# An edge strand and a loop tryptophan: a minibinder for an actinomycete cupin

A tryptophan sits beside a proline on a loop of the target, a cupin from Actinomycetes. Next to it runs a β-strand whose edge is available for pairing with a 71-residue minibinder.

Target sequence: MLAACPDTEGRGDDWRWSIRRVGNEPWQVHVEADPQHVVADHSVVREPGERDLLREPGEELVVVAVKGQHLVQDASGPWHRWLEPGDVFVVEGEESEHLVLTASGSGEASVIRLRPTGRDPLRWVP

Starting binder: EKVIYEKDTEDYYILFYEEDGNYKLIIEGPPDNAGVEREAREVLSKYLSPEKAEEVMRKAKRFYLFRRLSQ

Predicted complex (target, then binder):
Amino acid sequence: MLAACPDTEGRGDDWRWSIRRVGNEPWQVHVEADPQHVVADHSVVREPGERDLLREPGEELVVVAVKGQHLVQDASGPWHRWLEPGDVFVVEGEESEHLVLTASGSGEASVIRLRPTGRDPLRWVP
Amino acid sequence: EKVIYEKDTEDYYILFYEEDGNYKLIIEGPPDNAGVEREAREVLSKYLSPEKAEEVMRKAKRFYLFRRLSQ
């Protein structure tokens, strides 16, 4: 068996996140960042119900549905998206945002936050 | 809030709207998609000066949804 590759990933010059699943194991979430250029935070949400997610200006906010279905919605705006296990949702932009993450039952989500240490914004690499 | 333009496709989403006297833009699509960016700029140019359109583009909320492909 060849080494497993990530099922989904996002990459920049100084940061990378990925998810993968090997066999019947739970989805694995991995985050790497060069701390001189990017501050990375990874937290896990397991409680059912609603949780506020406040995204800071310039921050890349990544939500991974690890188990169960989740709803991500704009707290004061016009949109929402449903996430199935293995889906990844990313939000970025110069202005802050208030999102609401809701687990539709027992579940698990990973929340990753990436912030540049300097003034240059985060950049994606193909 | 007042929706000015909305395009919802299976590949991307663009929403241009006015909230509290301010023009706002939401773009959903793959990262670094020049085509989606170009379409959004074309829409804004119908309503805004070049300077204002670039401000709205710069401040746009951008999100990307990666759907797991099942086996």

That tryptophan is the target's W79, covered by binder I26 and F63. The binder's fourth strand pairs with the cupin through backbone hydrogen bonds from R62, Y64 and F66 to target E92, V90 and V88, respectively. All structures here are computed, and each edit's effect is inferred from the predicted interface rather than measured.

## F66->L

The F66->L mutant shows poorer predicted binding. On the binder's pairing strand, phenylalanine touches target T8, W17, V88, V90 and W124. Leucine keeps the backbone bond but packs only against T8 and W17, suggesting that this broad patch needs a ring.

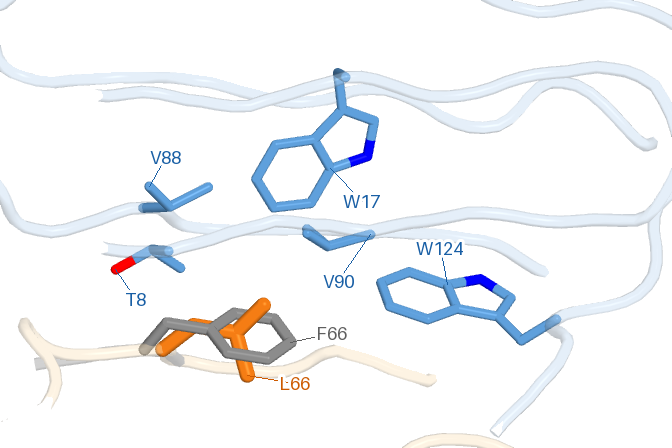
F66->L, with the old side chain gray, the new one orange, and target T8, W17, V88, V90 and W124 blue. Each close-up shows one of several predicted models, with close polar atoms joined by dashes; the description keeps to bonds found in a majority of the models.

## D32->Y

No effect on affinity is expected from D32->Y. This binder loop position trades a glancing contact with target W124 for packing against target P126, apparently too peripheral to matter. The starting design stays.

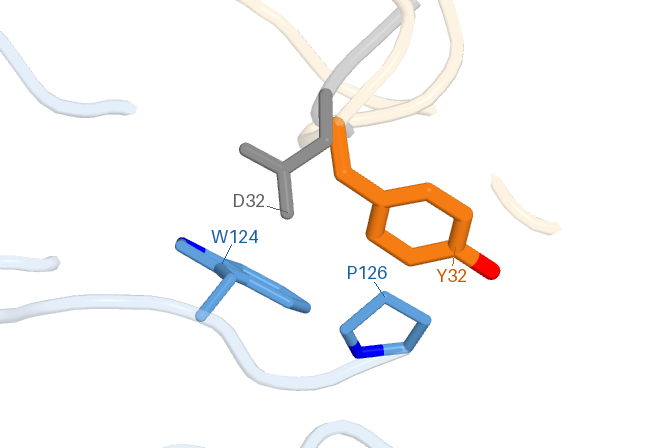
D32->Y beside target W124 and P126.

## R62->F + Y64->M + F66->M

Consider R62->F + Y64->M + F66->M, which is predicted to weaken binding greatly. All three strand-pairing residues change, and no reliable complex emerges. Losing two rings that covered target V90 and W124 is a plausible cause, though the edits cannot be separated.

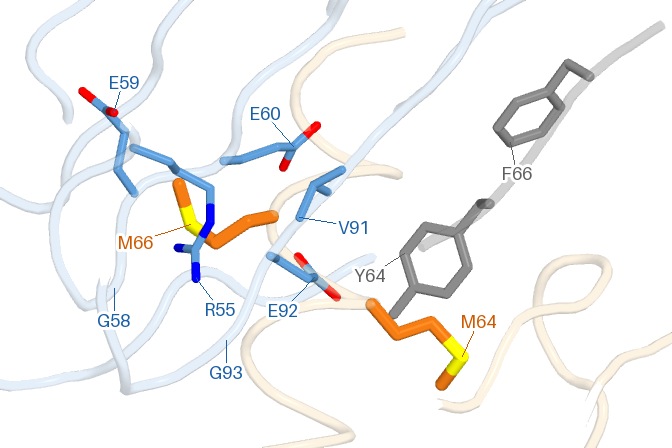
F66->M and Y64->M, overlaid on the earlier pose, with target R55, E60, V91 and E92.

## E28->D + P31->V + R67->K

With E28->D + P31->V + R67->K installed, the design is expected to be an inferior binder. Aspartate keeps the salt bridge to target R81 and adds a hydrogen bond to W79, while valine still touches target W124. Lysine retains the bridge to target D87 but loses arginine's bond to the W82 backbone, one possible cost among three changes.

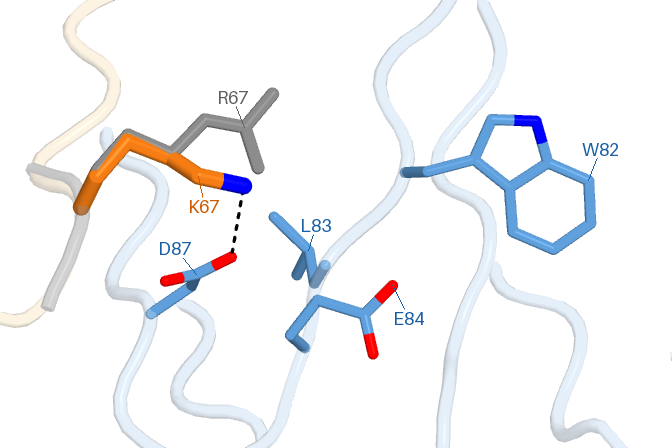
R67->K near target W82 and D87.

## F63->L

The F63->L mutant shows better predicted binding and becomes the best design so far. Leucine, on the pairing strand, meets the same target residues as phenylalanine: W79, F89 and V91. Its smaller size may let its neighbors settle, since binder K61 gains contacts with target V91 and E97, and binder R62 with target E92, although binder F66 loses target V90.

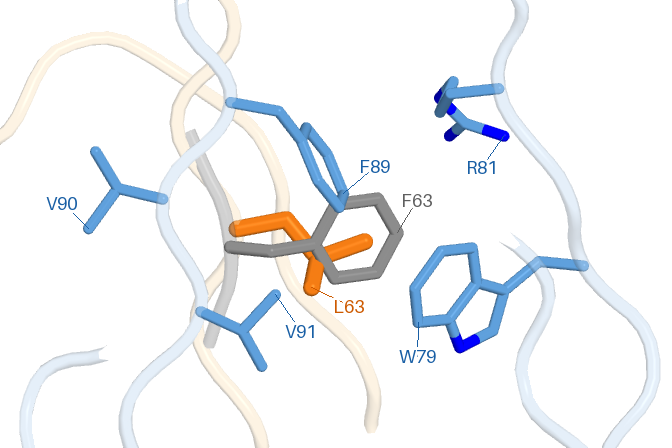
F63->L among target W79, F89 and V91.

## E19->R

The expected effect of E19->R on affinity is negligible. On the binder's second strand, glutamate only grazes target S76, whereas arginine hydrogen-bonds to its backbone. Such a bond may do little more than replace one to water, and the edit is dropped.

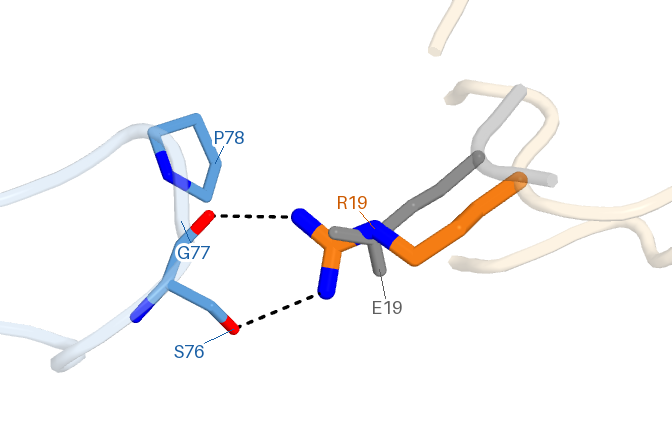
E19->R beside target S76, G77 and P78.

## E28->M

Consider E28->M, which sharply worsens modelled binding. From the binder's third strand, methionine lies against target R81 and F89 but cannot form glutamate's salt bridge with R81. Binder K61 also loses its bridge to target D74. Nonpolar contact seems a poor substitute for charge pairing here.

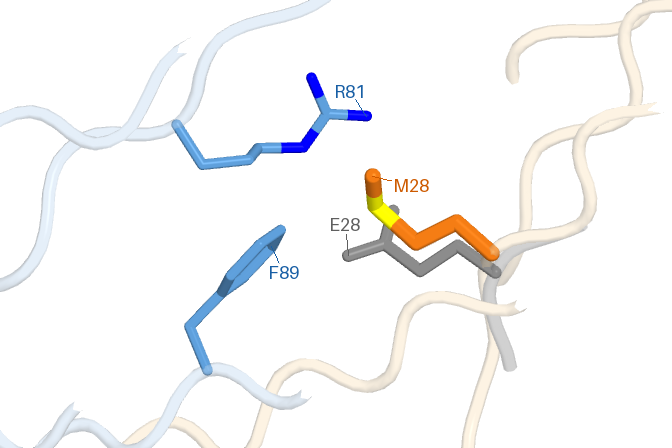
E28->M with target R81 and F89.

## R67->P

With R67->P installed, the binder is predicted to be weaker. Just beyond the pairing strand, arginine holds both the target's W82 backbone and its D87 side chain. Proline, lacking a charge or hydrogen-bond donor, merely brushes D87, which probably explains the decline.

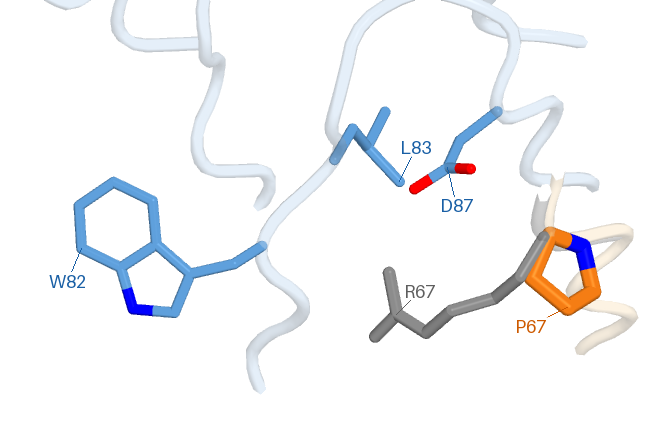
R67->P near target W82, L83 and D87.

## E28->L + F66->Q + R68->E

The E28->L + F66->Q + R68->E mutant shows far poorer predicted binding, with no dependable placement. It removes the charge facing target R81, the ring on target W17 and the arginine against target W27. The first two positions have already proved sensitive individually.

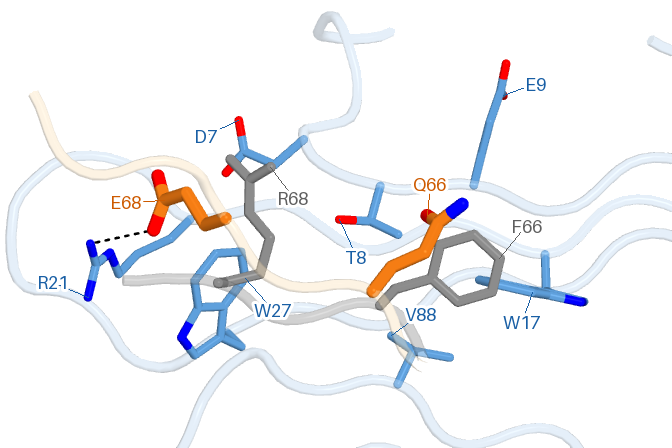
F66->Q and R68->E with target T8, W17, R21 and W27.

## F66->Y + R67->N + R68->E

The computed effect of F66->Y + R67->N + R68->E on affinity is strongly detrimental. Tyrosine preserves most of the ring's contacts but loses target W124. Both new loop residues scarcely reach target D87, which may repel the glutamate. The damage could come from strand, loop or both.

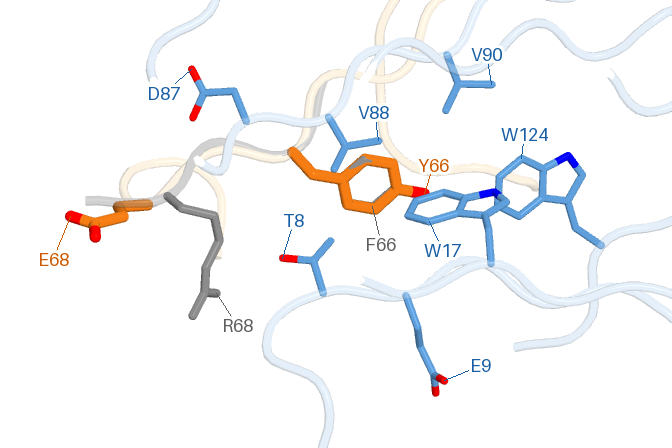
F66->Y and R68->E with target W17, D87, V88 and W124.

## L15->P

Consider L15->P, which is predicted to worsen binding severely. Leucine's contact with target P78 disappears, the binder shifts, and its I26 and R68 lose target W79 and W27, respectively. Proline lacks a backbone NH and probably distorts the binder's second strand.

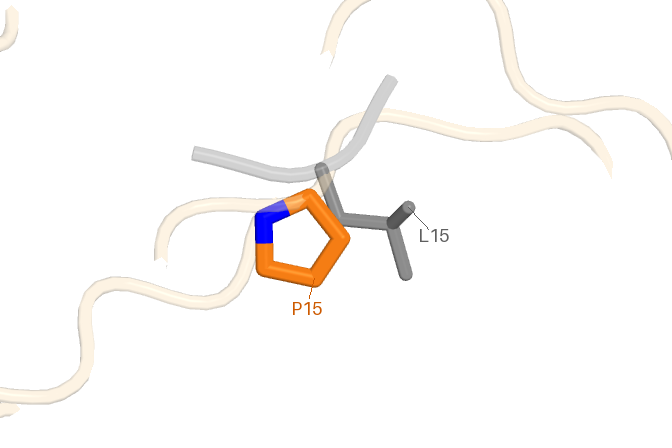
L15->P, with the old binder overlaid on the new pose and no target residue near enough to draw.

## E28->R

With E28->R installed, the design is expected to be a far inferior binder, and it cannot be placed reliably. A positive charge replaces the partner of target R81, so attraction presumably becomes repulsion. Together with the methionine mutant, this argues for an acid here.

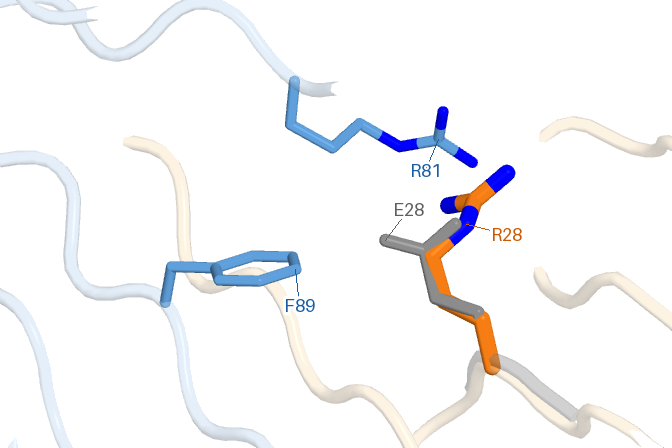
E28->R with target R81 and F89.

## R58->Q + Y64->R + F66->L

The R58->Q + Y64->R + F66->L mutant shows much poorer modelled binding and no trustworthy pose. It repeats an unfavorable leucine, removes the second helix's salt bridge to target E94, and gives up the tyrosine covering target V90, E92 and W124. Each loss may contribute.

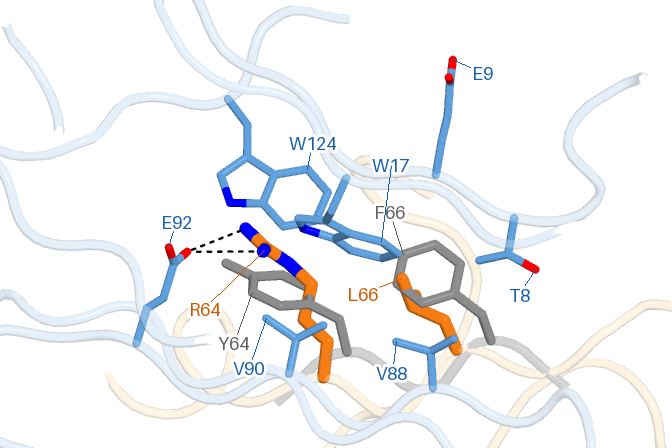
F66->L and Y64->R with target W17, V90, E92 and W124.

## E19->L

No effect on affinity is expected from E19->L. Glutamate's faint contact with target S76 goes, and leucine finds no lasting partner. Acidic, basic and nonpolar side chains thus fare alike at this binder position, and glutamate stays.

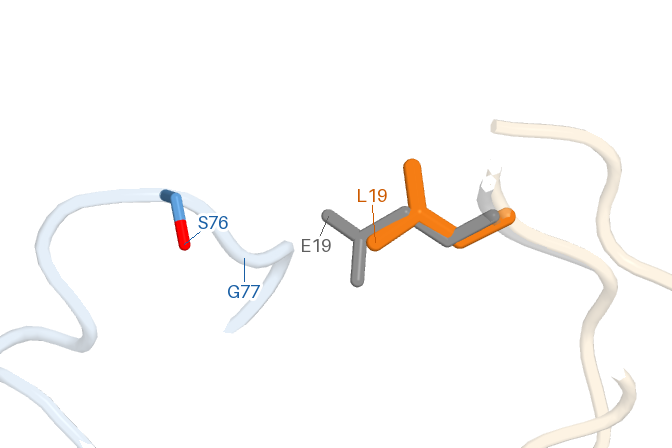
E19->L beside target S76 and G77.

## G35->D + K61->P + L63->R

Consider G35->D + K61->P + L63->R, which leaves predicted binding about the same. Proline forfeits lysine's salt bridges to target D74 and E97, but the new arginine takes over both while still lying against target W79, F89 and V91. This looks like compensation. The aspartate, in the binder's first helix, makes no stable contact. None of these edits is kept.

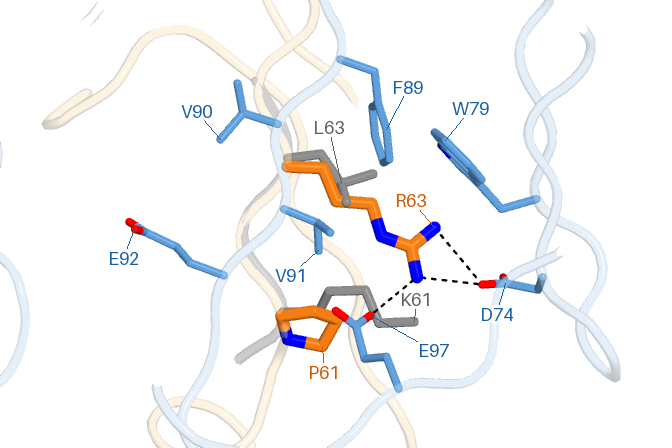
L63->R and K61->P with target D74, W79, F89 and E97.

## K61->V

With K61->V installed, the binder is predicted to be much weaker, with no reliable pose. At the start of the pairing strand, valine cannot bridge to target D74 and E97, and no new arginine stands in. That may matter in this particular sequence, but there are no dependable contacts to confirm it.

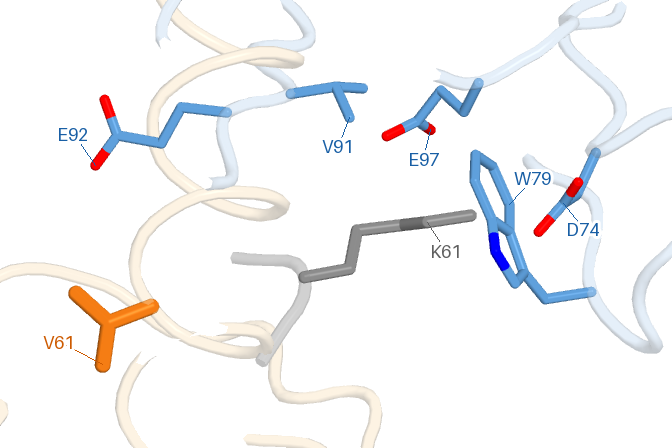
K61->V, overlaid on the earlier pose, with target D74, W79, V91 and E97.

## I26->V

The I26->V mutant shows better predicted binding, and the edit joins F63->L in the best design so far. One carbon smaller, this third-strand side chain keeps target W79 and releases P78, while binder K59 gains contact with target E94. The binder may sit more comfortably, though the contacts do not clearly explain the gain.

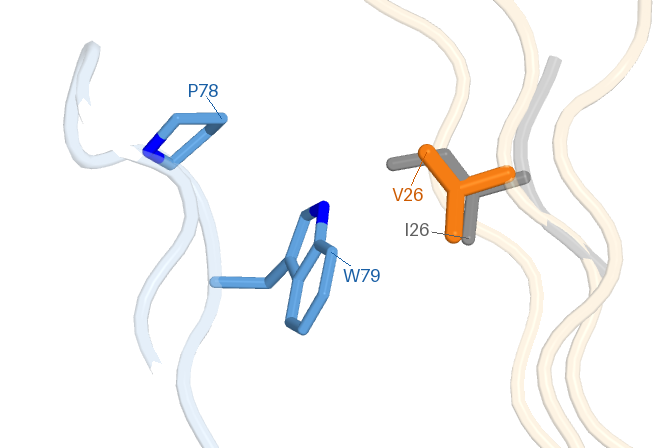
I26->V beside target P78 and W79.

## S49->P + K61->V + R68->G

The computed effect of S49->P + K61->V + R68->G on affinity is beneficial, and all three edits are carried forward. Proline occupies a binder loop without lasting target contact. Valine loses the bridge to target D74 but still touches E97. Glycine gives up packing against target W27 and G86 while keeping the backbone bond to D87, and binder L15 now reaches target W79.

Removing the arginine might ease repulsion from target R21, which lay close to it in the starting design. No edit is isolated, however, and the contacts do not explain why the previously harmful valine is now tolerated.

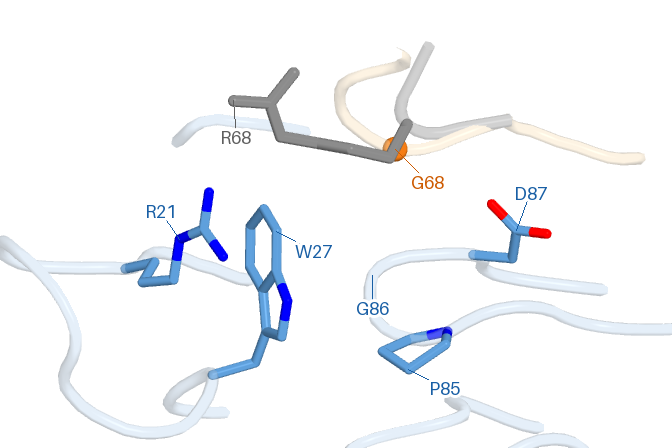
R68->G with target R21, W27, G86 and D87.

## R62->A

Consider R62->A, which greatly worsens predicted binding and leaves no credible complex. Alanine could in principle keep the backbone bond to target E92, so the arginine side chain seems to matter, perhaps through its packing against E92 or its charge near the target's acidic loop. The arginine stays.

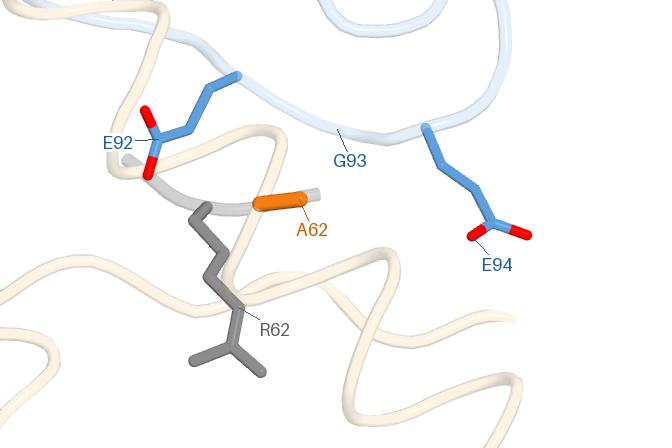
R62->A, overlaid on the earlier pose, with target E92, G93 and E94.

## What this cupin wants from a binder

The best design overall: EKVIYEKDTEDYYILFYEEDGNYKLVIEGPPDNAGVEREAREVLSKYLPPEKAEEVMRKAVRLYLFRGLSQ

It carries I26->V + S49->P + K61->V + F63->L + R68->G and is predicted to bind far better than the starting design, through a confidently modelled interface.

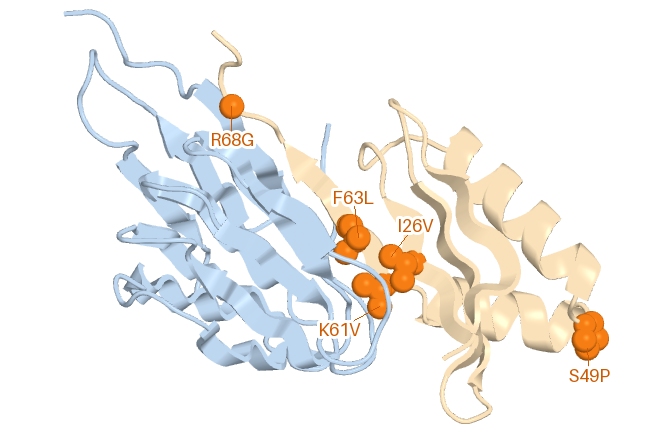
The final complex, with the target pale blue, the binder pale orange and side chains that differ from the start as orange spheres.

The predictions favor a binder strand paired with the target from V88 to E92. On one face, they favor arginine at binder position 62 and aromatic rings at 64 and 66, covering target W17, V88, V90 and W124. The evidence is firmest for R62 and F66, since Y64 changes only alongside other edits. Against target W79, they prefer the smaller leucine at binder position 63 and valine at 26.

Around this core, the predictions favor complementary charges: an acid at binder position 28 for target R81, and arginine at 67 for target D87 and the W82 backbone. Binder positions 19 and 32 appear permissive, whereas 61 depends on the rest of the sequence. The changes to avoid in the binder are proline at 15 or 67, a neutral or positive residue at 28, and loss of the arginine at 62 or the ring at 66.